Design notes: a nanobody against a topoisomerase DNA-binding C4 zinc finger domain-containing protein

The target was a topoisomerase DNA-binding C4 zinc finger domain-containing protein from Eubacteriales.

Target sequence: MNEFIREGWQDCDNCGKEYLVRKVKYPITDSAHTINCPYCYAIVGKVPKGTDDYDLLTKEEMLRRQEDYNSRPECPECGKKMVIREGYSKFWGCSNFPTCNGSRKIQE

Starting nanobody, each chain numbered sequentially: QVQLVESGGGLVQPRGSLRLSCAASGFLFKFRQMSWYRQAPGKEREMVSTINPNNGSTNYSDSVKGRFTISRDNAKNTVYLHMNSLKPEDTAVYYCNADDGFDDPWGQGTQVTVSS

Predicted complex (target, then binder):
């Protein structure tokens, strides 16, 4: 078994389906664990304690995330993507809140 | 559309407990790494805890380890932070985050104040 987890698209040895491995932004783990194919749940790797951690995605989930990201407007103040927030009513708020307070009305 | 809404903050005495909730919508919650961060006045936002969707593994900052517990309920699309043995140093705005590999959306935050 490869001791290093490889990022990127890979084929599952058990079911043959292609999945994506990406490093998550909090790479230091508190405990050793396995990573598993997102389709068939077969073990595809092991993550030692105190190392990077990973997110394993189906093609469908990766496409869903990309579509969500692409659909969101850019903040008029800083250019970062906006997210739905709820004050009195729903609005677009900057993803860099509270450092950036940019907002947009939701257009119907 | 991704939305994250934190709740459960408030004023609490030292050594008290609180449970924060983050209600998520607009994405497949069970596939998303979820995190809690906090930001105290005049400080940078810092990681508090994470929970990985693939195998349920968790991570905690050293300052909260043993006192805080992260959990998730995939049926309710909710992540929780159970905070015990609270200290004045835990006073901050607590934020929920979803790691999507793009811009990692954030909630608006919920204030936790531990009186001294």
């Amino acid at each position: 078994m490869n001791e290093f987890i490889r990022e990127g698209w890979q084929d599952c040895d058990n079911c043959g389906k292609e999945y994506l491995v990406r490093k998550v932004k909090y790479p230091i783990t508190d405990s050793a664990h396995t990573i598993n194919c997102p389709y068939c749940y077969a073990i595809v790797g092991k993550v030692p304690k105190g190392t990077d951690d990973y997110d394993l995605l189906t093609k469908e989930e990766m496409l869903r995330r990309q579509e969500d990201y692409n659909s969101r407007p850019e903040c008029p103040e800083c250019g970062k993507k906006m997210v739905i927030r709820e004050g009195y009513s729903k609005f677009w708020g900057c993803s860099n809140f509270p450092t950036c307070n940019g907002s947009r009305k939701i257009q119907e | 559309q991704v939305q994250l809404v934190e709740s459960g903050g408030g004023l609490v005495q030292p050594r008290g407990s609180l449970r924060l909730s983050c209600a998520a919508s607009g994405f497949l919650f069970k596939f998303r790494q979820m995190s809690w961060y906090r930001q105290a006045p005049g400080k940078e936002r810092e990681m508090v805890s994470t929970i990985n969707p693939n195998n349920g593994s968790t991570n905690y900052s050293d300052s909260v380890k043993g006192r805080f517990t992260i959990s998730r309920d995939n049926a309710k699309n909710t992540v929780y932070l159970h905070m015990n043995s609270l200290k004045p140093e835990d006073t901050a705005v607590y934020y929920c985050n979803a790691d999507d590999g793009f811009d990692d959306p954030w909630g608006q935050g919920t204030q936790v104040t531990v009186s001294s």

The structures, and the judgements of binding drawn from them, were computed; nothing here was measured.

The first design carried the substitution F31Q in CDR1. With F31Q, the binder was predicted to bind the target much less tightly, and the parent sequence was kept. The only contact modelled for Phe31 was a hydrogen bond from its backbone to the target's Arg65, which a side-chain change need not break. The variant gave no reliable pose, so the contacts do not explain the drop.

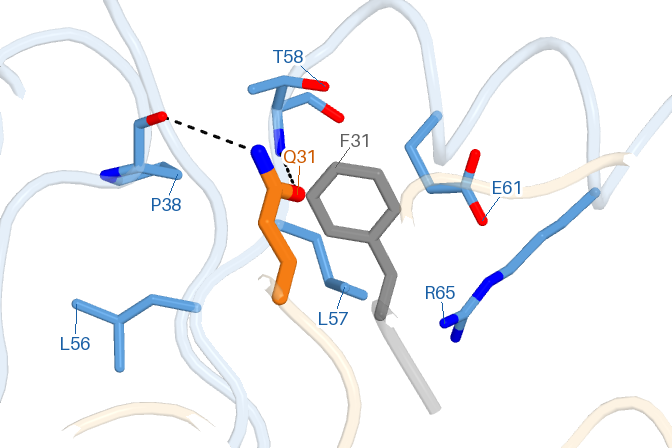
Close-up of F31Q, old side chain gray and new one orange, with target residues including Leu57, Glu61 and Arg65 in blue. Each close-up shows one of several predicted models, with close polar atoms joined by dashes; a bond that most other predictions lack is treated as absent in the text.

Next came L28I, also in CDR1. L28I against the parent sequence: predicted stronger, so Ile28 was carried forward. Leu28 had rested against the target's Arg64, and Ile28 did the same. The two side chains are alike in size and greasiness, and the listed contacts do not account for the gain.

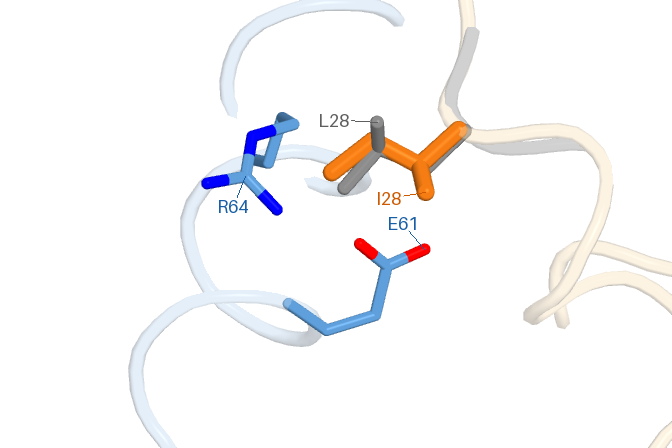
Close-up of L28I beside the target's Glu61 and Arg64.

The following design changed CDR3 with D100N. With it, the overall complex was predicted to be more loosely bound, and Asp100 stayed. Asp100 had sat close to the target's Asp68, a like charge, so a neutral side chain might have been expected to help. Asn100 made only slight contact with Arg65 and Arg72, while the neighbouring binder residue Asp99 lost its contact with the target's Val24. That loss may have mattered more than the charge relief.

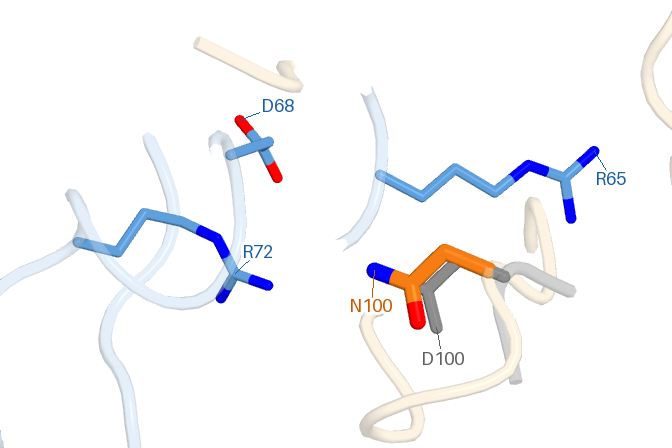
Close-up of D100N with the target's Arg65, Asp68 and Arg72.

Three substitutions were then made together: R32F, N55G and F102E. The complex between the target and this variant was predicted to bind far less tightly than the parent sequence, which was retained. Phe102 had lain against the target's Met62, Arg65, Gln66 and Tyr69, and Arg32 had paired with Glu61 while crowding Arg65. Asn55 had made only light contact with His33 and Thr34. Replacing an aromatic ring with a charged glutamate probably hurt, but with no reliable pose the three changes cannot be separated.

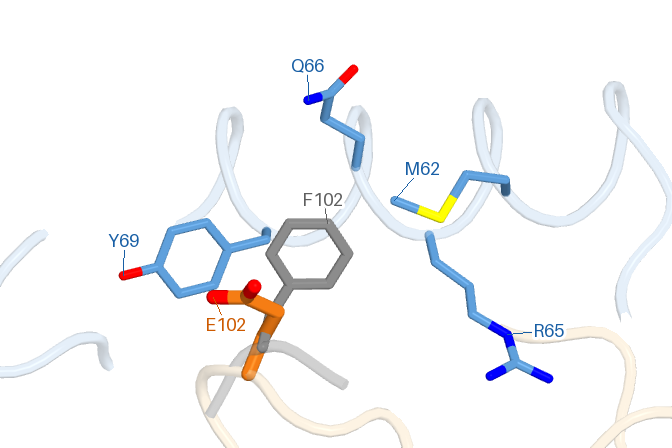
Close-up of F102E, the variant laid onto the earlier design's pose, with the target's Met62, Arg65, Gln66 and Tyr69.

Another CDR3 set followed: D99L, D100W and F102L. Introducing these into the binder sharply decreased its predicted affinity for the target, and none was kept. Asp99 had formed a salt bridge with the target's Arg22 and a side-chain hydrogen bond to the backbone of Lys25. Leucine can do neither, which is a likely part of the loss. Again the pose was unreliable, and the shares of the three changes are unknown.

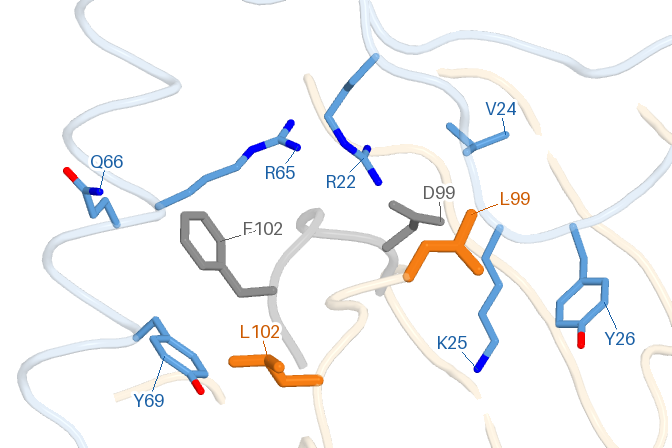
Close-up of D99L and F102L, the variant laid onto the earlier design's pose, with target residues including Arg22, Lys25 and Tyr69.

R32L was tried next in CDR1. For this variant, predicted affinity for the target rose relative to the parent sequence, and Leu32 was carried forward. Arg32 had paired with the target's Glu61 but also sat near Arg65, a like charge. Leu32 only grazed Arg65. Removing the repulsion may have outweighed losing the salt bridge. Elsewhere, the binder's Ile28 now reached Glu61 and its Phe31 reached Leu57.

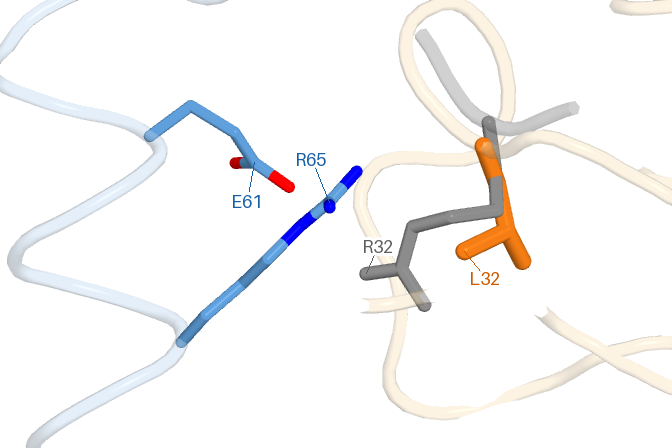
Close-up of R32L with the target's Glu61 and Arg65.

The next substitution was N55Y, in CDR2. With N55Y, the binder was predicted to bind the target less tightly, so Asn55 stayed. Asn55 had hydrogen-bonded to the target's His33 and to the backbone of Thr34. Tyr55 kept the second bond, gained one to Asn36 and touched Ile35. However, the binder's Asn52 and Asn54 lost side-chain hydrogen bonds to the backbones of Tyr54 and Asn36. The bulkier ring may have disturbed its neighbours.

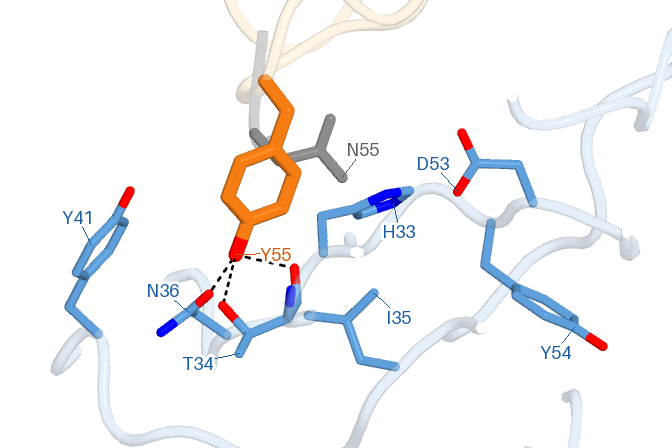
Close-up of N55Y with target residues including His33, Thr34 and Asn36.

Q33E in CDR1 came after that. Q33E against the parent sequence: predicted far weaker, and Gln33 was retained. Gln33 had sat against the target's Val24. In the variant the whole binder took a different pose, with Glu33 forming a salt bridge with Lys80 and hydrogen-bonding to the backbone of Lys81. The new negative charge may have favoured that lysine pair over the original site.

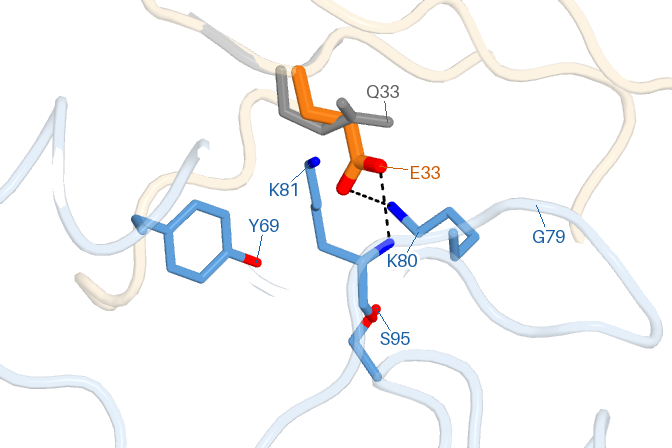
Close-up of Q33E, the old binder laid onto the new pose, with target residues including Lys80 and Lys81.

The next design combined Q33H, S35A and D100N. With these three, the overall complex was predicted to be more tightly bound, and all were carried forward. His33 touched the target's Val24 and Tyr26 and hydrogen-bonded to Asp55, while Ala35 newly met Tyr26. Asn100 kept its backbone hydrogen bond to Arg65. The binder's Asn97 also gained hydrogen bonds to Tyr26. Histidine, both aromatic and polar, plausibly suits this spot, but the gain belongs to the set; D100N alone had done worse in an earlier parent.

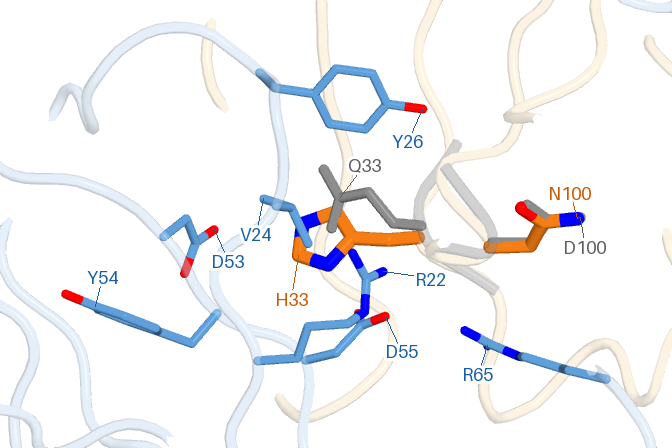
Close-up of Q33H and D100N with target residues including Val24, Tyr26, Asp55 and Arg65.

Position 33 was changed again, with H33K. The complex between the target and the H33K variant was predicted to bind far less tightly than the parent sequence, so His33 stayed. Lys33 still touched Val24 and Tyr26 and made a salt bridge with the target's Asp53. It lost the hydrogen bond to Asp55 and the backbone one to Tyr26, and the binder's Asn54 lost its bonds to Asn36. The new charge pair apparently did not make up for these.

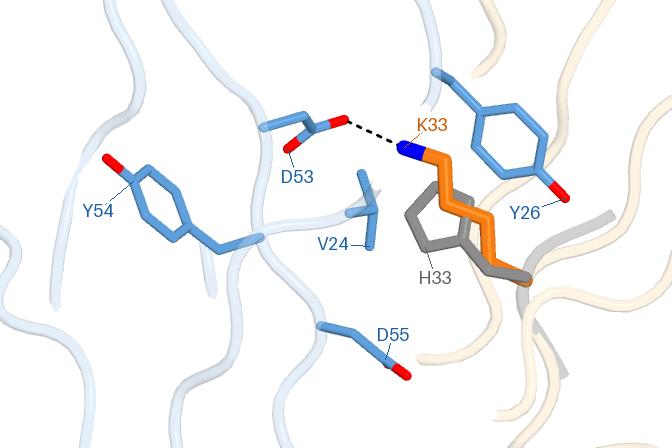
Close-up of H33K with target residues including Tyr26, Asp53 and Asp55.

H33L, A35S and F102E were then made together. Introducing them into the binder greatly decreased its predicted affinity for the target, and the parent sequence stood. Leu33 kept only Val24 and, being nonpolar, could not hydrogen-bond to Asp55. Ser35 had no steady contact, and Glu102 kept only Tyr69 of the four target residues Phe102 had touched. Any of these could have contributed.

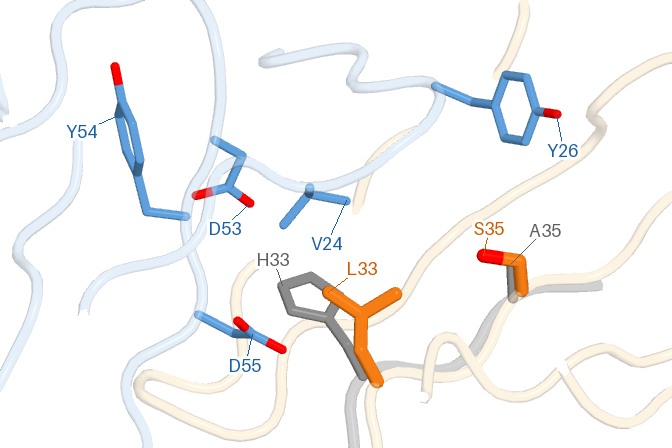
Close-up of H33L and A35S with target residues including Val24, Tyr26 and Asp55.

The next set was I28L, H33Q and N100D. For this variant, predicted affinity for the target fell relative to the parent sequence, and none was adopted. Leu28 lost Arg64 but kept Glu61. Gln33 touched Val24 and Asp55 but no longer Tyr26, perhaps because it lacks an aromatic ring. Asp100 kept the backbone hydrogen bond to Arg65. The contacts do not settle which change cost most.

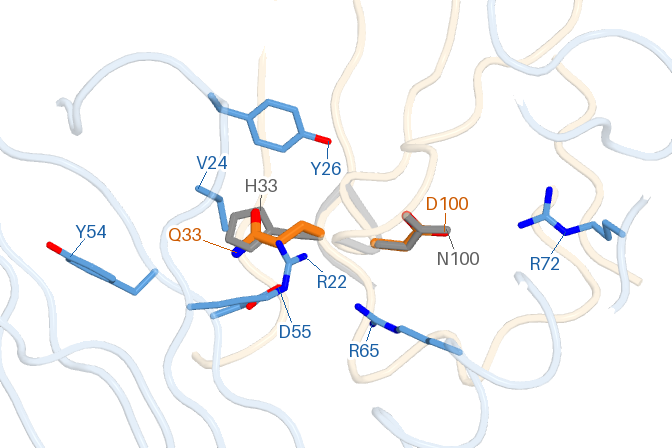
Close-up of H33Q and N100D with target residues including Tyr26, Asp55 and Arg65.

N54K followed in CDR2. With N54K, the binder was predicted to bind the target much less tightly, and Asn54 was retained. Asn54 had lain against the target's Asn36, joined to it by hydrogen bonds from both its side chain and its backbone. Lys54 had no steady contact. A long, charged side chain seems a poor substitute for a compact polar one here.

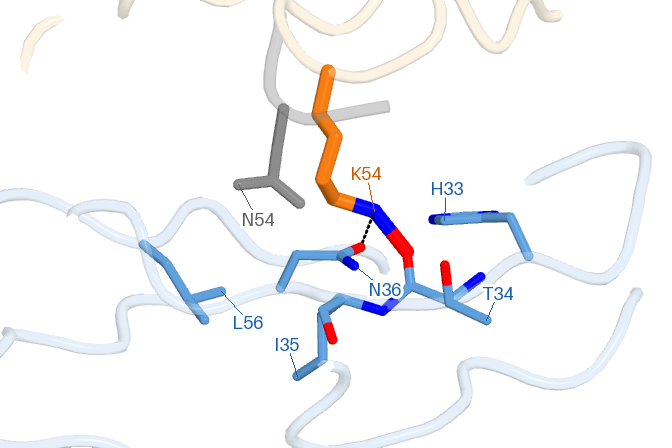
Close-up of N54K with target residues including His33, Thr34 and Asn36.

T50S, D99N and D103S were introduced together. The triple variant against the parent sequence: predicted far weaker, and not carried forward. Ser50 still touched the target's Tyr26. Asn99 hydrogen-bonded to Arg22 but lost the salt bridge, along with its contacts to Lys25 and Tyr26. Ser103 lost the salt bridge with Arg72. Removing two negative charges that faced arginines is the likeliest cause, though the substitutions were not tested apart.

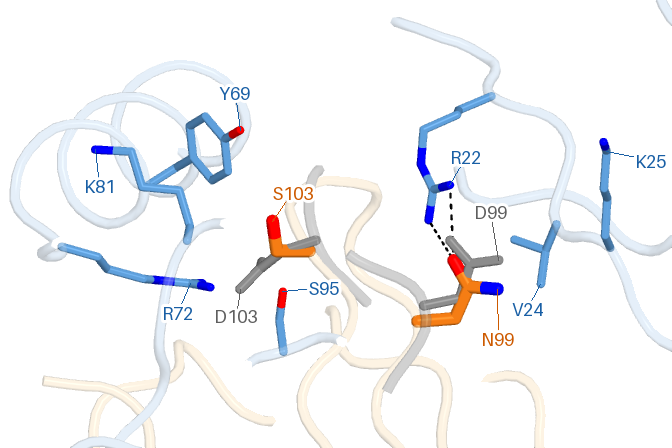
Close-up of D99N and D103S with target residues including Arg22, Lys25 and Arg72.

Another triple combined L32F, M34F and D103E. With it, the overall complex was predicted to be much more loosely bound, and the parent sequence remained. Phe32 and Phe34 made the same light contacts as before, with Arg65 and Tyr26. Glu103 kept Tyr69 but lost the salt bridge with Arg72 and the contacts with Lys81 and Ser95. Its charge was unchanged, so the extra length may have been at fault, but the other two changes cannot be cleared.

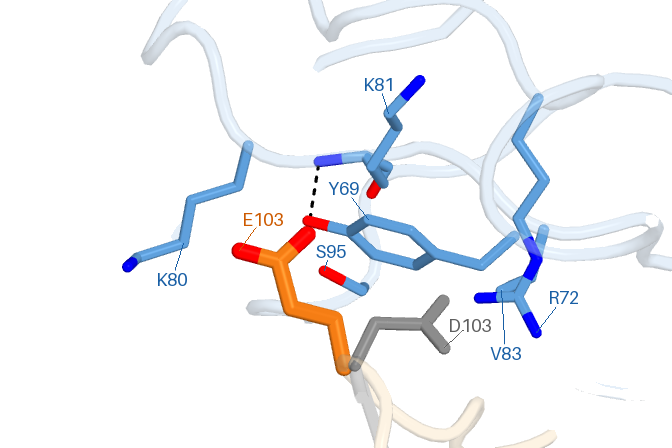
Close-up of D103E with target residues including Tyr69, Arg72 and Lys81.

I28V was tested alone. The complex between the target and the I28V variant was predicted to bind about as tightly as the parent sequence, and Ile28 was kept. Val28 rested against the target's Glu61 and Arg64, just as Ile28 had. Both are compact, branched and nonpolar, which fits the even result.

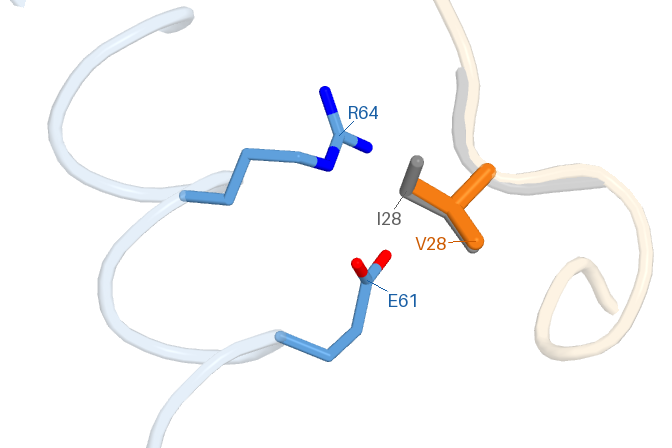
Close-up of I28V with the target's Glu61 and Arg64.

S57L came next in CDR2. Introducing S57L left the binder's predicted affinity for the target about unchanged, and Ser57 was retained. Ser57 had hydrogen-bonded to the target's His33. Leu57 gave that up but kept touching His33 and added Thr29. Greasy contact may have balanced the lost polar one.

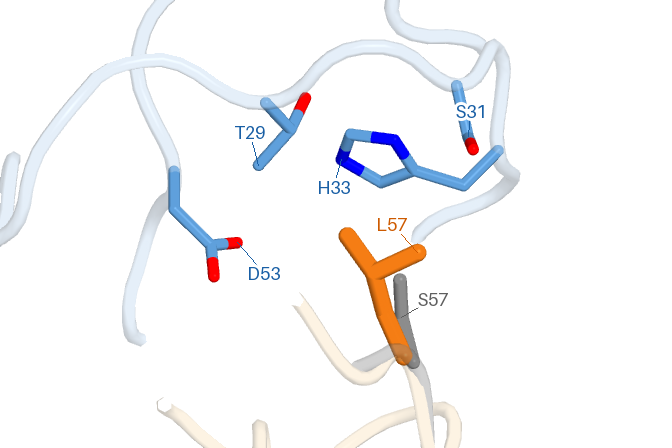
Close-up of S57L with target residues including Thr29 and His33.

Position 55 was revisited with N55G. For this variant, predicted affinity for the target fell relative to the parent sequence, so Asn55 stayed. Glycine has no side chain to hydrogen-bond to the backbone of Thr34 or rest on the target's His33, and both contacts vanished. The binder's Phe31 also lost Leu57 and Thr58.

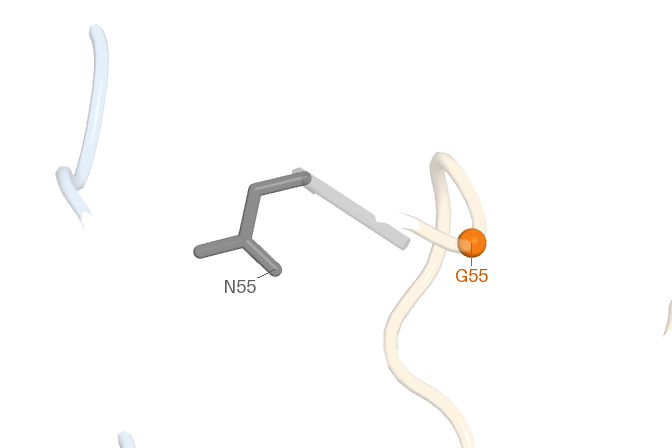
Close-up of N55G, the old binder laid onto the new pose, with no target residue close enough to be drawn.

Then N100E was made in CDR3. With N100E, the binder was predicted to bind the target less tightly, and Asn100 was kept. Glu100 formed salt bridges with Arg64, Arg65 and Arg72, yet also sat near the target's Glu61 and Asp68. Repulsion from those acids may have offset the gain, and the binder's Val2 lost its contacts with Arg72, Val83 and Ile84.

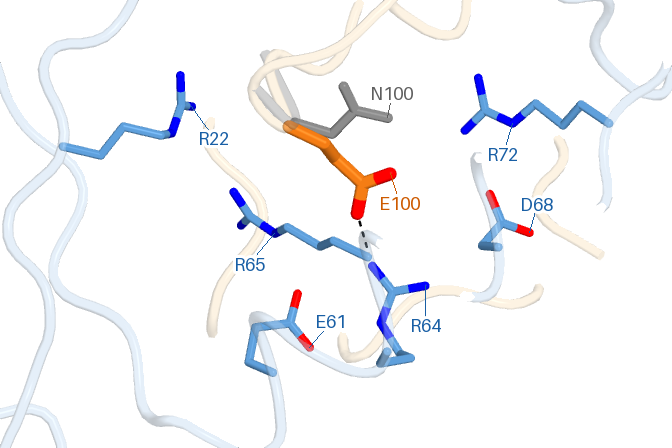
Close-up of N100E with target residues including Glu61, Arg65, Asp68 and Arg72.

The best design overall was therefore the parent sequence from that point, carrying L28I, R32L, Q33H, S35A and D100N. It was predicted to bind far more tightly than the starting nanobody.

Best design: QVQLVESGGGLVQPRGSLRLSCAASGFIFKFLHMAWYRQAPGKEREMVSTINPNNGSTNYSDSVKGRFTISRDNAKNTVYLHMNSLKPEDTAVYYCNADNGFDDPWGQGTQVTVSS

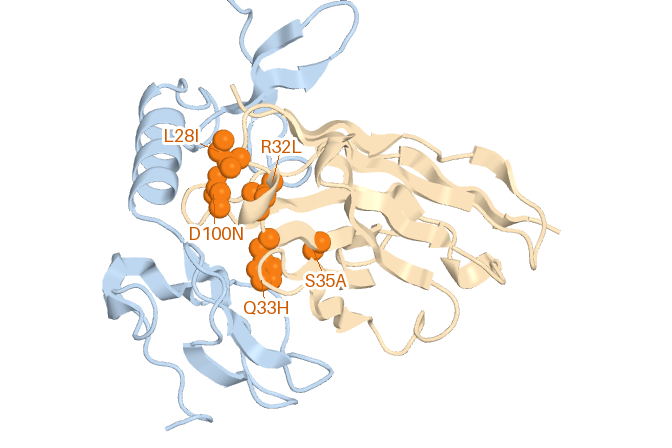
The whole final complex, target pale blue and binder pale orange, with the side chains that differ from the start as orange spheres.

For this target, the predictions favored a histidine at binder position 33, beside Tyr26 and Asp55; glutamate and lysine each failed there alone. They favored asparagine at 54 and 55, facing Asn36, His33 and Thr34, where lysine at 54 and either tyrosine or glycine at 55 did worse. Position 28 wanted a compact branched side chain, isoleucine or valine. Leucine was preferred to arginine at 32, near Arg65, and phenylalanine to glutamine at 31. Position 57 tolerated either serine or leucine. Aspartates at 99 and 103, facing Arg22 and Arg72, and phenylalanine at 102, beside Met62 and Tyr69, appeared to carry much of the CDR3 interface, but they were only ever changed in groups, so that advice is less certain. Position 100 is also unsettled: asparagine did worse alone but came through in a winning set, while glutamate did worse. The main things to avoid were charges placed near like charges, and bulk or length where a small polar side chain already fitted.